Designing a nanobody against a Bacillota carrier domain

The target was a carrier domain-containing protein from Bacillota.

Target sequence: MKELMEILEDLLPGIPLEGRTDLVESGDLDSMTILNLISDISDEFDVEIPVSEVVPENFQSPEAIMALIEKLQ

Starting nanobody, numbered sequentially rather than by an antibody scheme: QVQLVESGGGLVQAGDSLRLSCAASGRTDSIIIWGWFRQAPGKERERVASINFFLRTTDYADSVKGRFTISRDNAKRTLYLQMNTLKPEDTAVYYCAALVLDIATYWGQGTQVTVSS

The two are predicted to dock like this:
């Protein structure tokens, strides 16, 4: 979780992340940011995120993103 | 590792229609955004239409709204651009482009569309 939050803070500077469940719906995580996030997650956690998991529901909150990572580990 | 090949371009009269095709091969399941761009001589390349498979949205340049329709046939791995009511200002080389998960953008070679008055 700490490593994920550092990645998110780097990609979304100045955006509050705590308690968020609408990161994609709000527009804070746009499509280009999602692709950069996937690249950084893949490098940091040594996982490959399949295209079938690249859906808005998996990226609305830091907790949802971490759950996806843990499922793929 | 996506290859894109455009087809369907040609010389037409103003008011005519054309349908462009973009056949994709390779790891086409990794495409997140798939679209059409065009470049007229002496102009910057501009986005014409795109499908965002993550947000499940389509987007069109203002200059083509209501005249052009983008669509995809997943089984044939092909992207289409239906161009209706063509105008001389639509004259350009049309490119198919795909943005994939690994943040690489793949481009086709382009197909010429020429609309005479």
């Amino acid at each position: 979780m700490k490593e994920l939050m550092e990645i998110l803070e780097d990609l979304l500077p100045g955006i509050p992340l705590e308690g968020r469940t609408d990161l994609v719906e709000s527009g804070d995580l746009d499509s280009m940011t999602i692709l950069n996030l996937i690249s950084d997650i893949s490098d940091e956690f040594d996982v490959e995120i399949p295209v079938s998991e690249v859906v808005p529901e998996n990226f609305q909150s830091p907790e949802a993103i971490m759950a996806l990572i843990e499922k793929l580990q | 590792q996506v290859q894109l090949v455009e087809s369907g371009g040609g010389l037409v009269q103003a008011g005519d229609s054309l349908r462009l095709s973009c056949a994709a091969s390779g790891r086409t399941d990794s495409i997140i955004i798939w679209g059409w761009f065009r470049q007229a001589p002496g102009k910057e390349r501009e986005r014409v239409a795109s499908i965002n498979f993550f947000l499940r949205t389509t987007d069109y340049a203002d200059s083509v709204k209501g005249r052009f329709t983008i669509s995809r046939d997943n089984a044939k791995r092909t992207l289409y651009l239906q161009m209706n009511t063509l105008k001389p200002e639509d004259t350009a080389v049309y490119y198919c482009a795909a943005l994939v998960l690994d943040i690489a953008t793949y481009w086709g070679q382009g197909t010429q569309v020429t609309v005479s008055s």

All structures and all shifts in binding described here were predicted by computation, and none was confirmed by measurement.

The first step was F54L, in the nanobody's CDR2 loop, and its predicted outcome was a less stable complex. Leucine kept the position hydrophobic but gave up the aromatic ring. Neither the starting design nor the variant could be placed reliably on the target, so no contact could explain the result. The starting design remained the current lead.

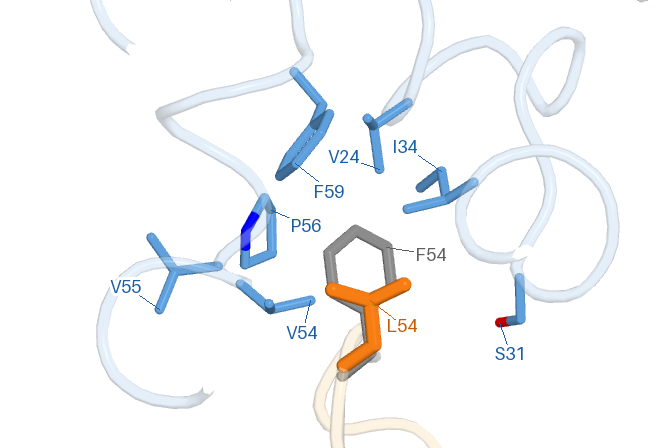
The F54L change, with the old side chain in gray, the new one in orange, and target residues including V24, I34, V54 and P56 in blue. Dashes in these pictures mark polar contacts in a single prediction; the description keeps to bonds found in a majority of the models.

In step 2, the variant with L101M and I103V, both in CDR3, showed essentially unchanged predicted binding. Each change traded one nonpolar side chain for another, and the binding geometry stayed uncertain. Neither was kept.

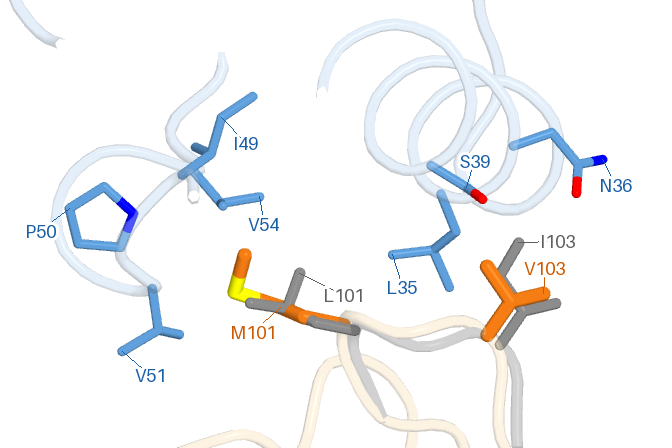
L101M and I103V, with target residues including L35, N36, V51 and V54.

Step 3 combined S30Y in CDR1 with L55Q in CDR2, and the variant seemed, in the model, to bind less strongly than the current lead. One change added a large ring and the other a polar amide. With no dependable structure, the loss could not be traced to either, and both were dropped.

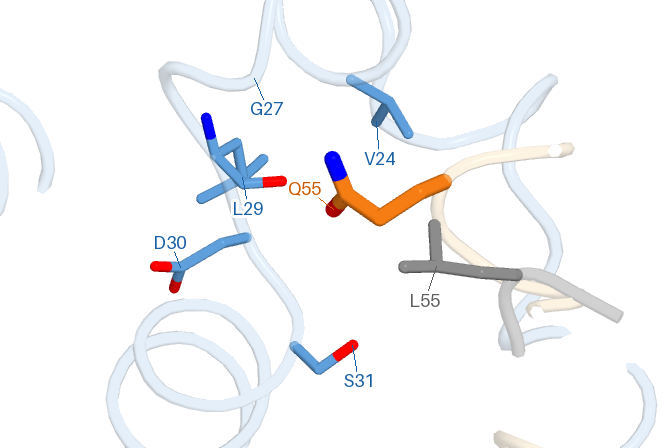
L55Q, with target residues V24, G27, L29, D30 and S31.

In step 4, F54I appeared to impair predicted binding. The complex was again too uncertain to interpret, but isoleucine and leucine had now both fallen short of phenylalanine, suggesting that hydrophobicity alone was not enough here.

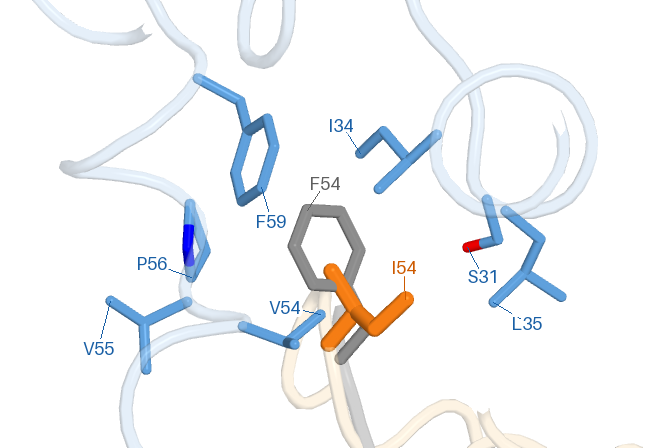
F54I, with target residues including I34, V54, P56 and F59.

With F54Y and the CDR3 change L99N, made together in step 5, binding was expected to be poorer. Both put polar groups on nonpolar positions, which can be costly if those groups are buried without partners. No trustworthy contacts were available to test that idea.

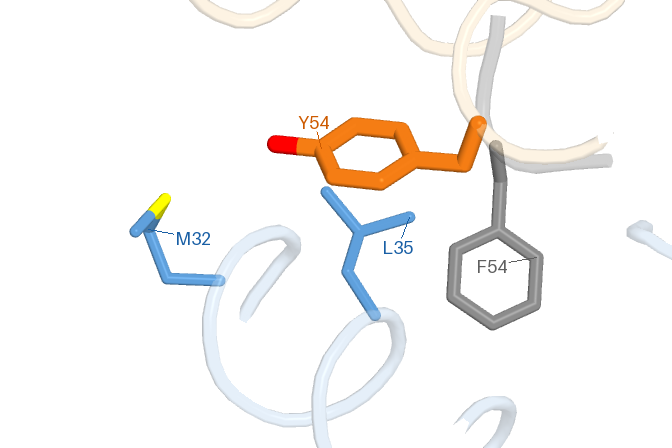
F54Y, with the old binder laid onto the new pose and target residues M32 and L35 drawn.

Step 6 paired D29M in CDR1 with F54W, and the computed outcome was a destabilized complex. The pair removed a negative charge and enlarged a ring, but the placement remained unclear and their effects could not be separated. The starting design was still the current lead.

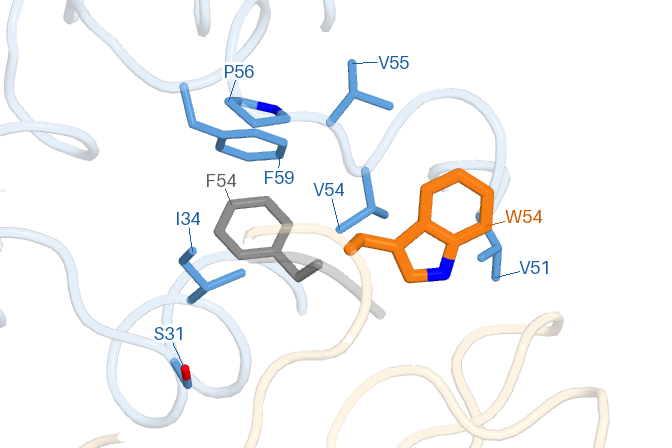
F54W, with target residues including I34, V51, V54 and F59.

In step 7, the I103K variant showed improved predicted binding and became the current lead. The nanobody now had a well-defined position, in which K103 of CDR3 lay against target L35 and hydrogen bonded to target N36, neighbours on a helix. Lysine probably suited this mixed surface because its carbon chain can cover a leucine while its amino group reaches a polar partner. An isoleucine side chain cannot form that bond.

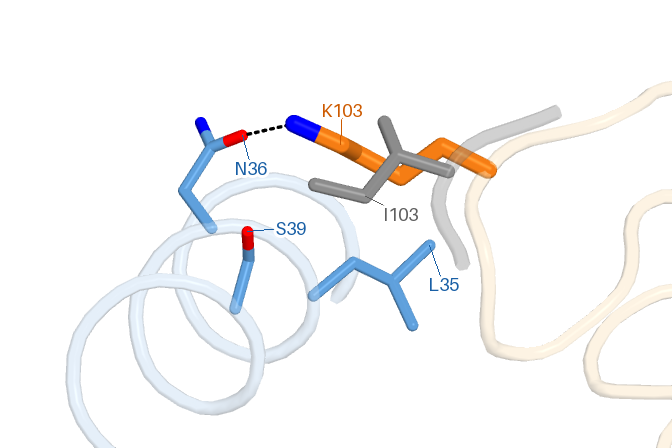
I103K, with target residues L35, N36 and S39.

Step 8 introduced F54W and L101M, and the variant was predicted to bind far less strongly than the current lead. In the lead, the nanobody's F54 nestled among target V24, I34, V54, V55 and P56, while its L101 rested on target I38, V51 and V54. With both hydrophobic contacts altered, the complex could no longer be modelled with confidence. Tryptophan may have been too large for its site, but neither change was tested alone.

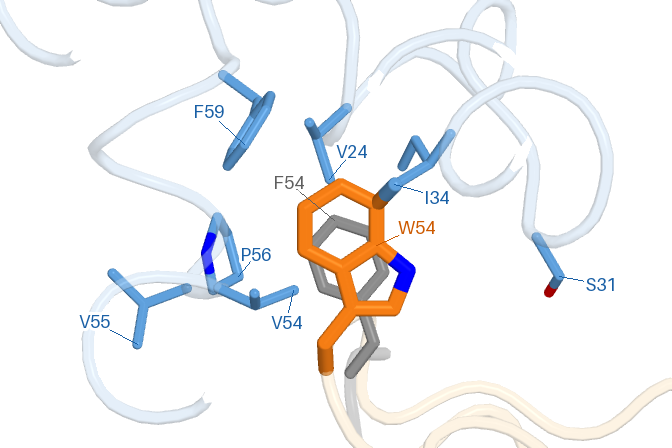
F54W, with target residues including V24, I34, V55 and P56.

In step 9, L55Y appeared to impair modelled binding. The nanobody's L55 had only grazed target V24 and S31. Tyrosine pressed against target V24 and D30 and hydrogen bonded to the backbone of target L29. These fuller contacts did not explain the loss, a reminder that touching more of a target need not make a design better. Leucine stayed.

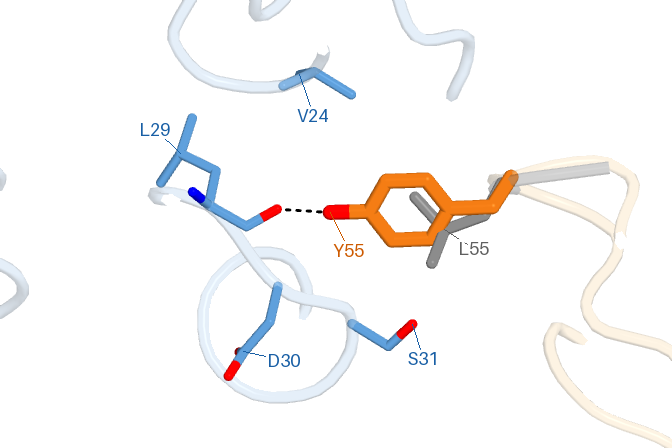
L55Y, with target residues V24, L29, D30 and S31.

When F54L and L55V were made in step 10, binding was expected to be poorer. The nanobody's L54 touched target S31, I34 and V54 but missed target V24, V55 and P56, which the ring had reached. Its V55 only brushed target V24, S31 and P56, and its L101 lost contact with target V51. Poorer coverage of the hydrophobic patch was a plausible cause, in line with F54L alone in step 1, although L55V may have contributed.

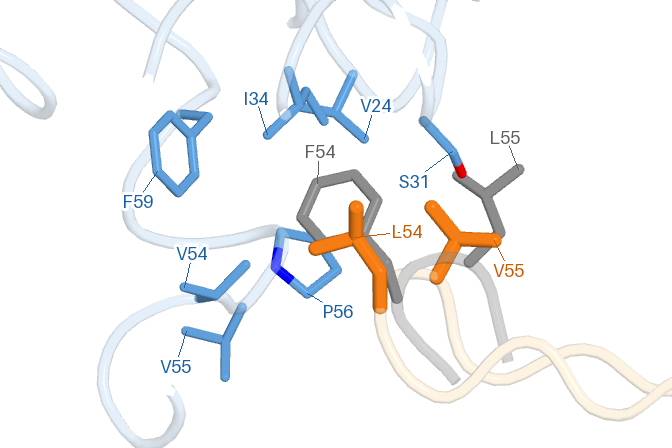
F54L and L55V, with target residues including V24, S31, I34, V54 and P56.

Step 11 made S30T and L101I, and the predicted outcome was a more stable complex. In CDR1, S30 had scarcely reached target V51, whereas threonine, with its extra methyl group, settled against it. In CDR3, I101 kept the same partners as leucine, target I38, V51 and V54. A closer fit around target V51 may have produced the gain, but neither change could take the credit alone. Both were carried into the current lead, alongside K103.

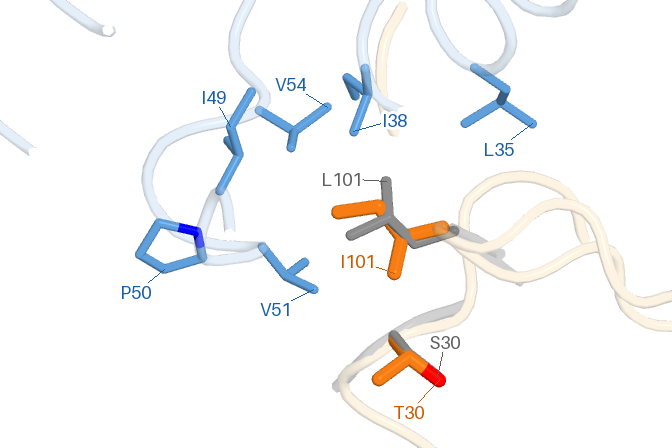
L101I and S30T, with target residues including I38, I49, V51 and V54.

In step 12, the variant with L55K and K103L showed sharply reduced predicted binding, and it had no reliable placement on the target. The lead's K103 had lain along target L35 and N36 and hydrogen bonded to the latter, a bond that leucine's side chain cannot make. This echoed the uncertain complexes with isoleucine or valine at 103. However, L55K also put a charge where leucine had skimmed target V24 and S31, so the cause may have been shared.

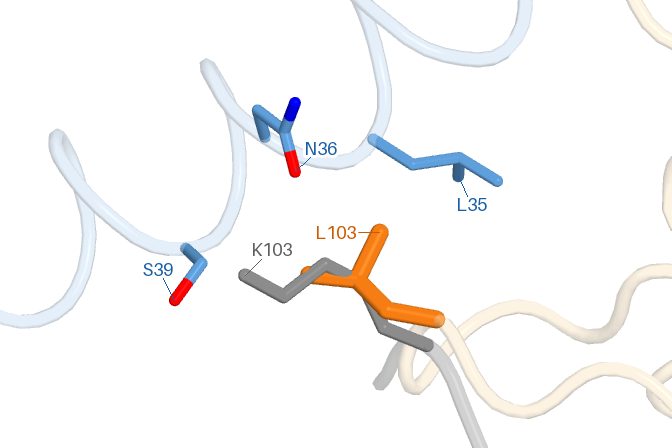
K103L, with target residues L35, N36 and S39.

Step 13 combined N52D in CDR2 with K103R, and the variant seemed, by computation, to bind far more strongly than the current lead, which it replaced. The nanobody's D52 kept the hydrogen bond that asparagine had made to target S31, now through a charged group. Its R103 retained lysine's contacts with target L35 and N36 and added a hydrogen bond to target S39, a turn further along the helix. The nanobody's unchanged F54 also gained contact with target S31. This step alone could not show which change mattered more.

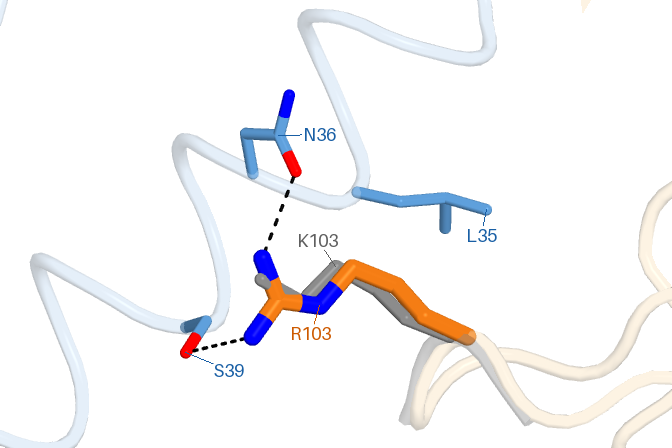
K103R, with target residues L35, N36 and S39.

In step 14, R103K appeared to have no appreciable effect on predicted binding. Lysine lost the bond to target S39 but still lay against target L35 and N36 and bonded to N36. Because this reversal left D52 in place, it pointed to N52D as the main source of the previous gain. A likely reason was that a carboxylate accepts a hydrogen bond more strongly than a neutral amide. The current lead kept R103.

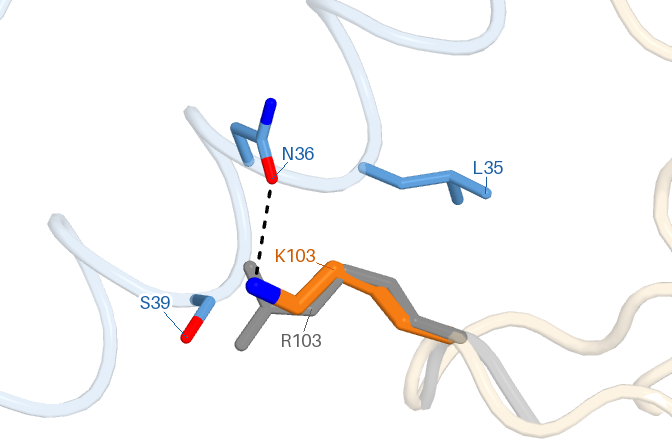
R103K, with target residues L35, N36 and S39.

With R103N in step 15, binding was expected to be poorer. Asparagine still touched target L35 and hydrogen bonded to target N36, but it no longer lay closely against N36 or bonded to target S39. Since lysine had managed without the S39 bond, the shorter chain or the missing positive charge was the likelier cause. Charge could plausibly matter on a target so rich in acidic residues.

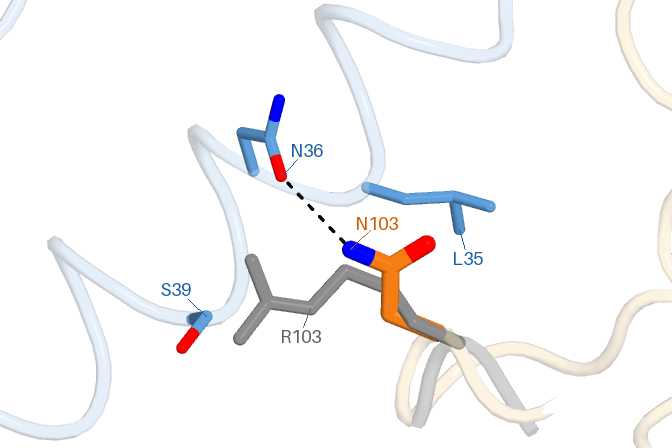
R103N, with target residues L35, N36 and S39.

Step 16 was R103W, and its computed outcome was a greatly destabilized complex. Tryptophan spread over target M32, L35 and N36 but made neither of arginine's hydrogen bonds, to target N36 and S39. A broad ring apparently could not make up for the loss of a flexible, charged hydrogen bond donor.

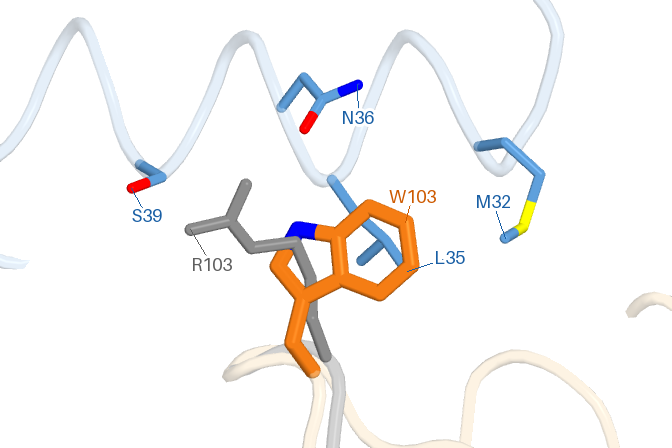
R103W, with target residues M32, L35, N36 and S39.

In step 17, the L55W variant showed greatly reduced predicted binding. Where leucine had made only glancing contact, tryptophan leaned on target V24 and hydrogen bonded to target S31. Elsewhere, however, the nanobody's T30 lost its packing against target V51, its F54 against target S31, and its R103 against target N36. The bulky ring may have shifted the nanobody, gaining local contact at the expense of all three CDR loops.

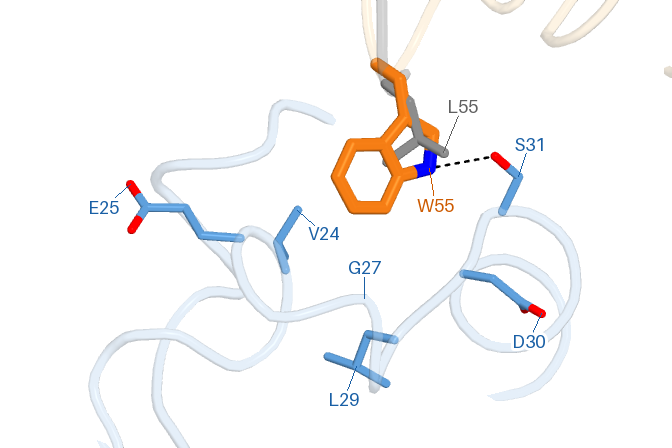
L55W, with target residues including V24, L29, D30 and S31.

The best design overall was the one from step 13. It carried S30T, N52D, L101I and I103R relative to the starting nanobody and was predicted to bind far better, with a confidently modelled interface.

Final sequence: QVQLVESGGGLVQAGDSLRLSCAASGRTDTIIIWGWFRQAPGKERERVASIDFFLRTTDYADSVKGRFTISRDNAKRTLYLQMNTLKPEDTAVYYCAALVIDRATYWGQGTQVTVSS

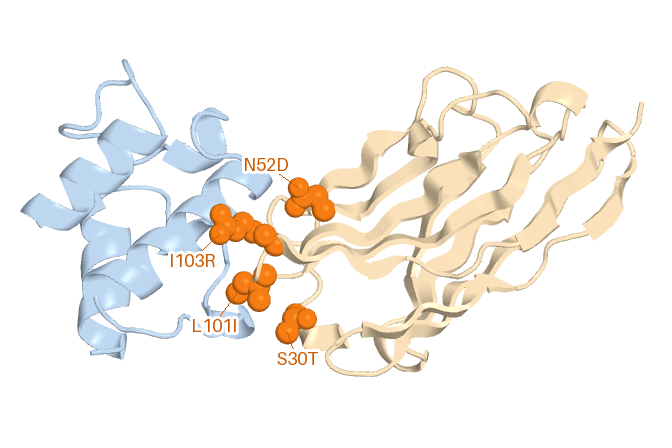
The whole final complex, with the target in pale blue, the nanobody in pale orange, and the side chains that differ from the start as orange spheres.

Taken together, the predictions favored a binder that covered this target's hydrophobic surface and added a few well-placed hydrogen bonds. Binder position 54 did best with phenylalanine, which in the final model met target V24, S31, I34, V54, V55, P56 and F59. Threonine at 30 and isoleucine at 101 were favored as a pair, both touching target V51, with the isoleucine also covering target I38 and V54. The binder's I32 and L99 rested on target L35, and L99 on target M32 too, though neither was varied alone. Among the polar contacts, the predictions favored aspartate at binder position 52, facing target S31, and a long, positively charged side chain at 103, either lysine or arginine, lying across target L35 and bonding to target N36.

The predictions argued against leucine or isoleucine at binder position 54, and tyrosine and tryptophan there also fared poorly, although only in combination with other changes. They disfavored nonpolar, aromatic or short side chains at 103. At binder position 55, they favored leaving the lightly touching leucine alone and avoiding large aromatic rings, even ones that made new contacts.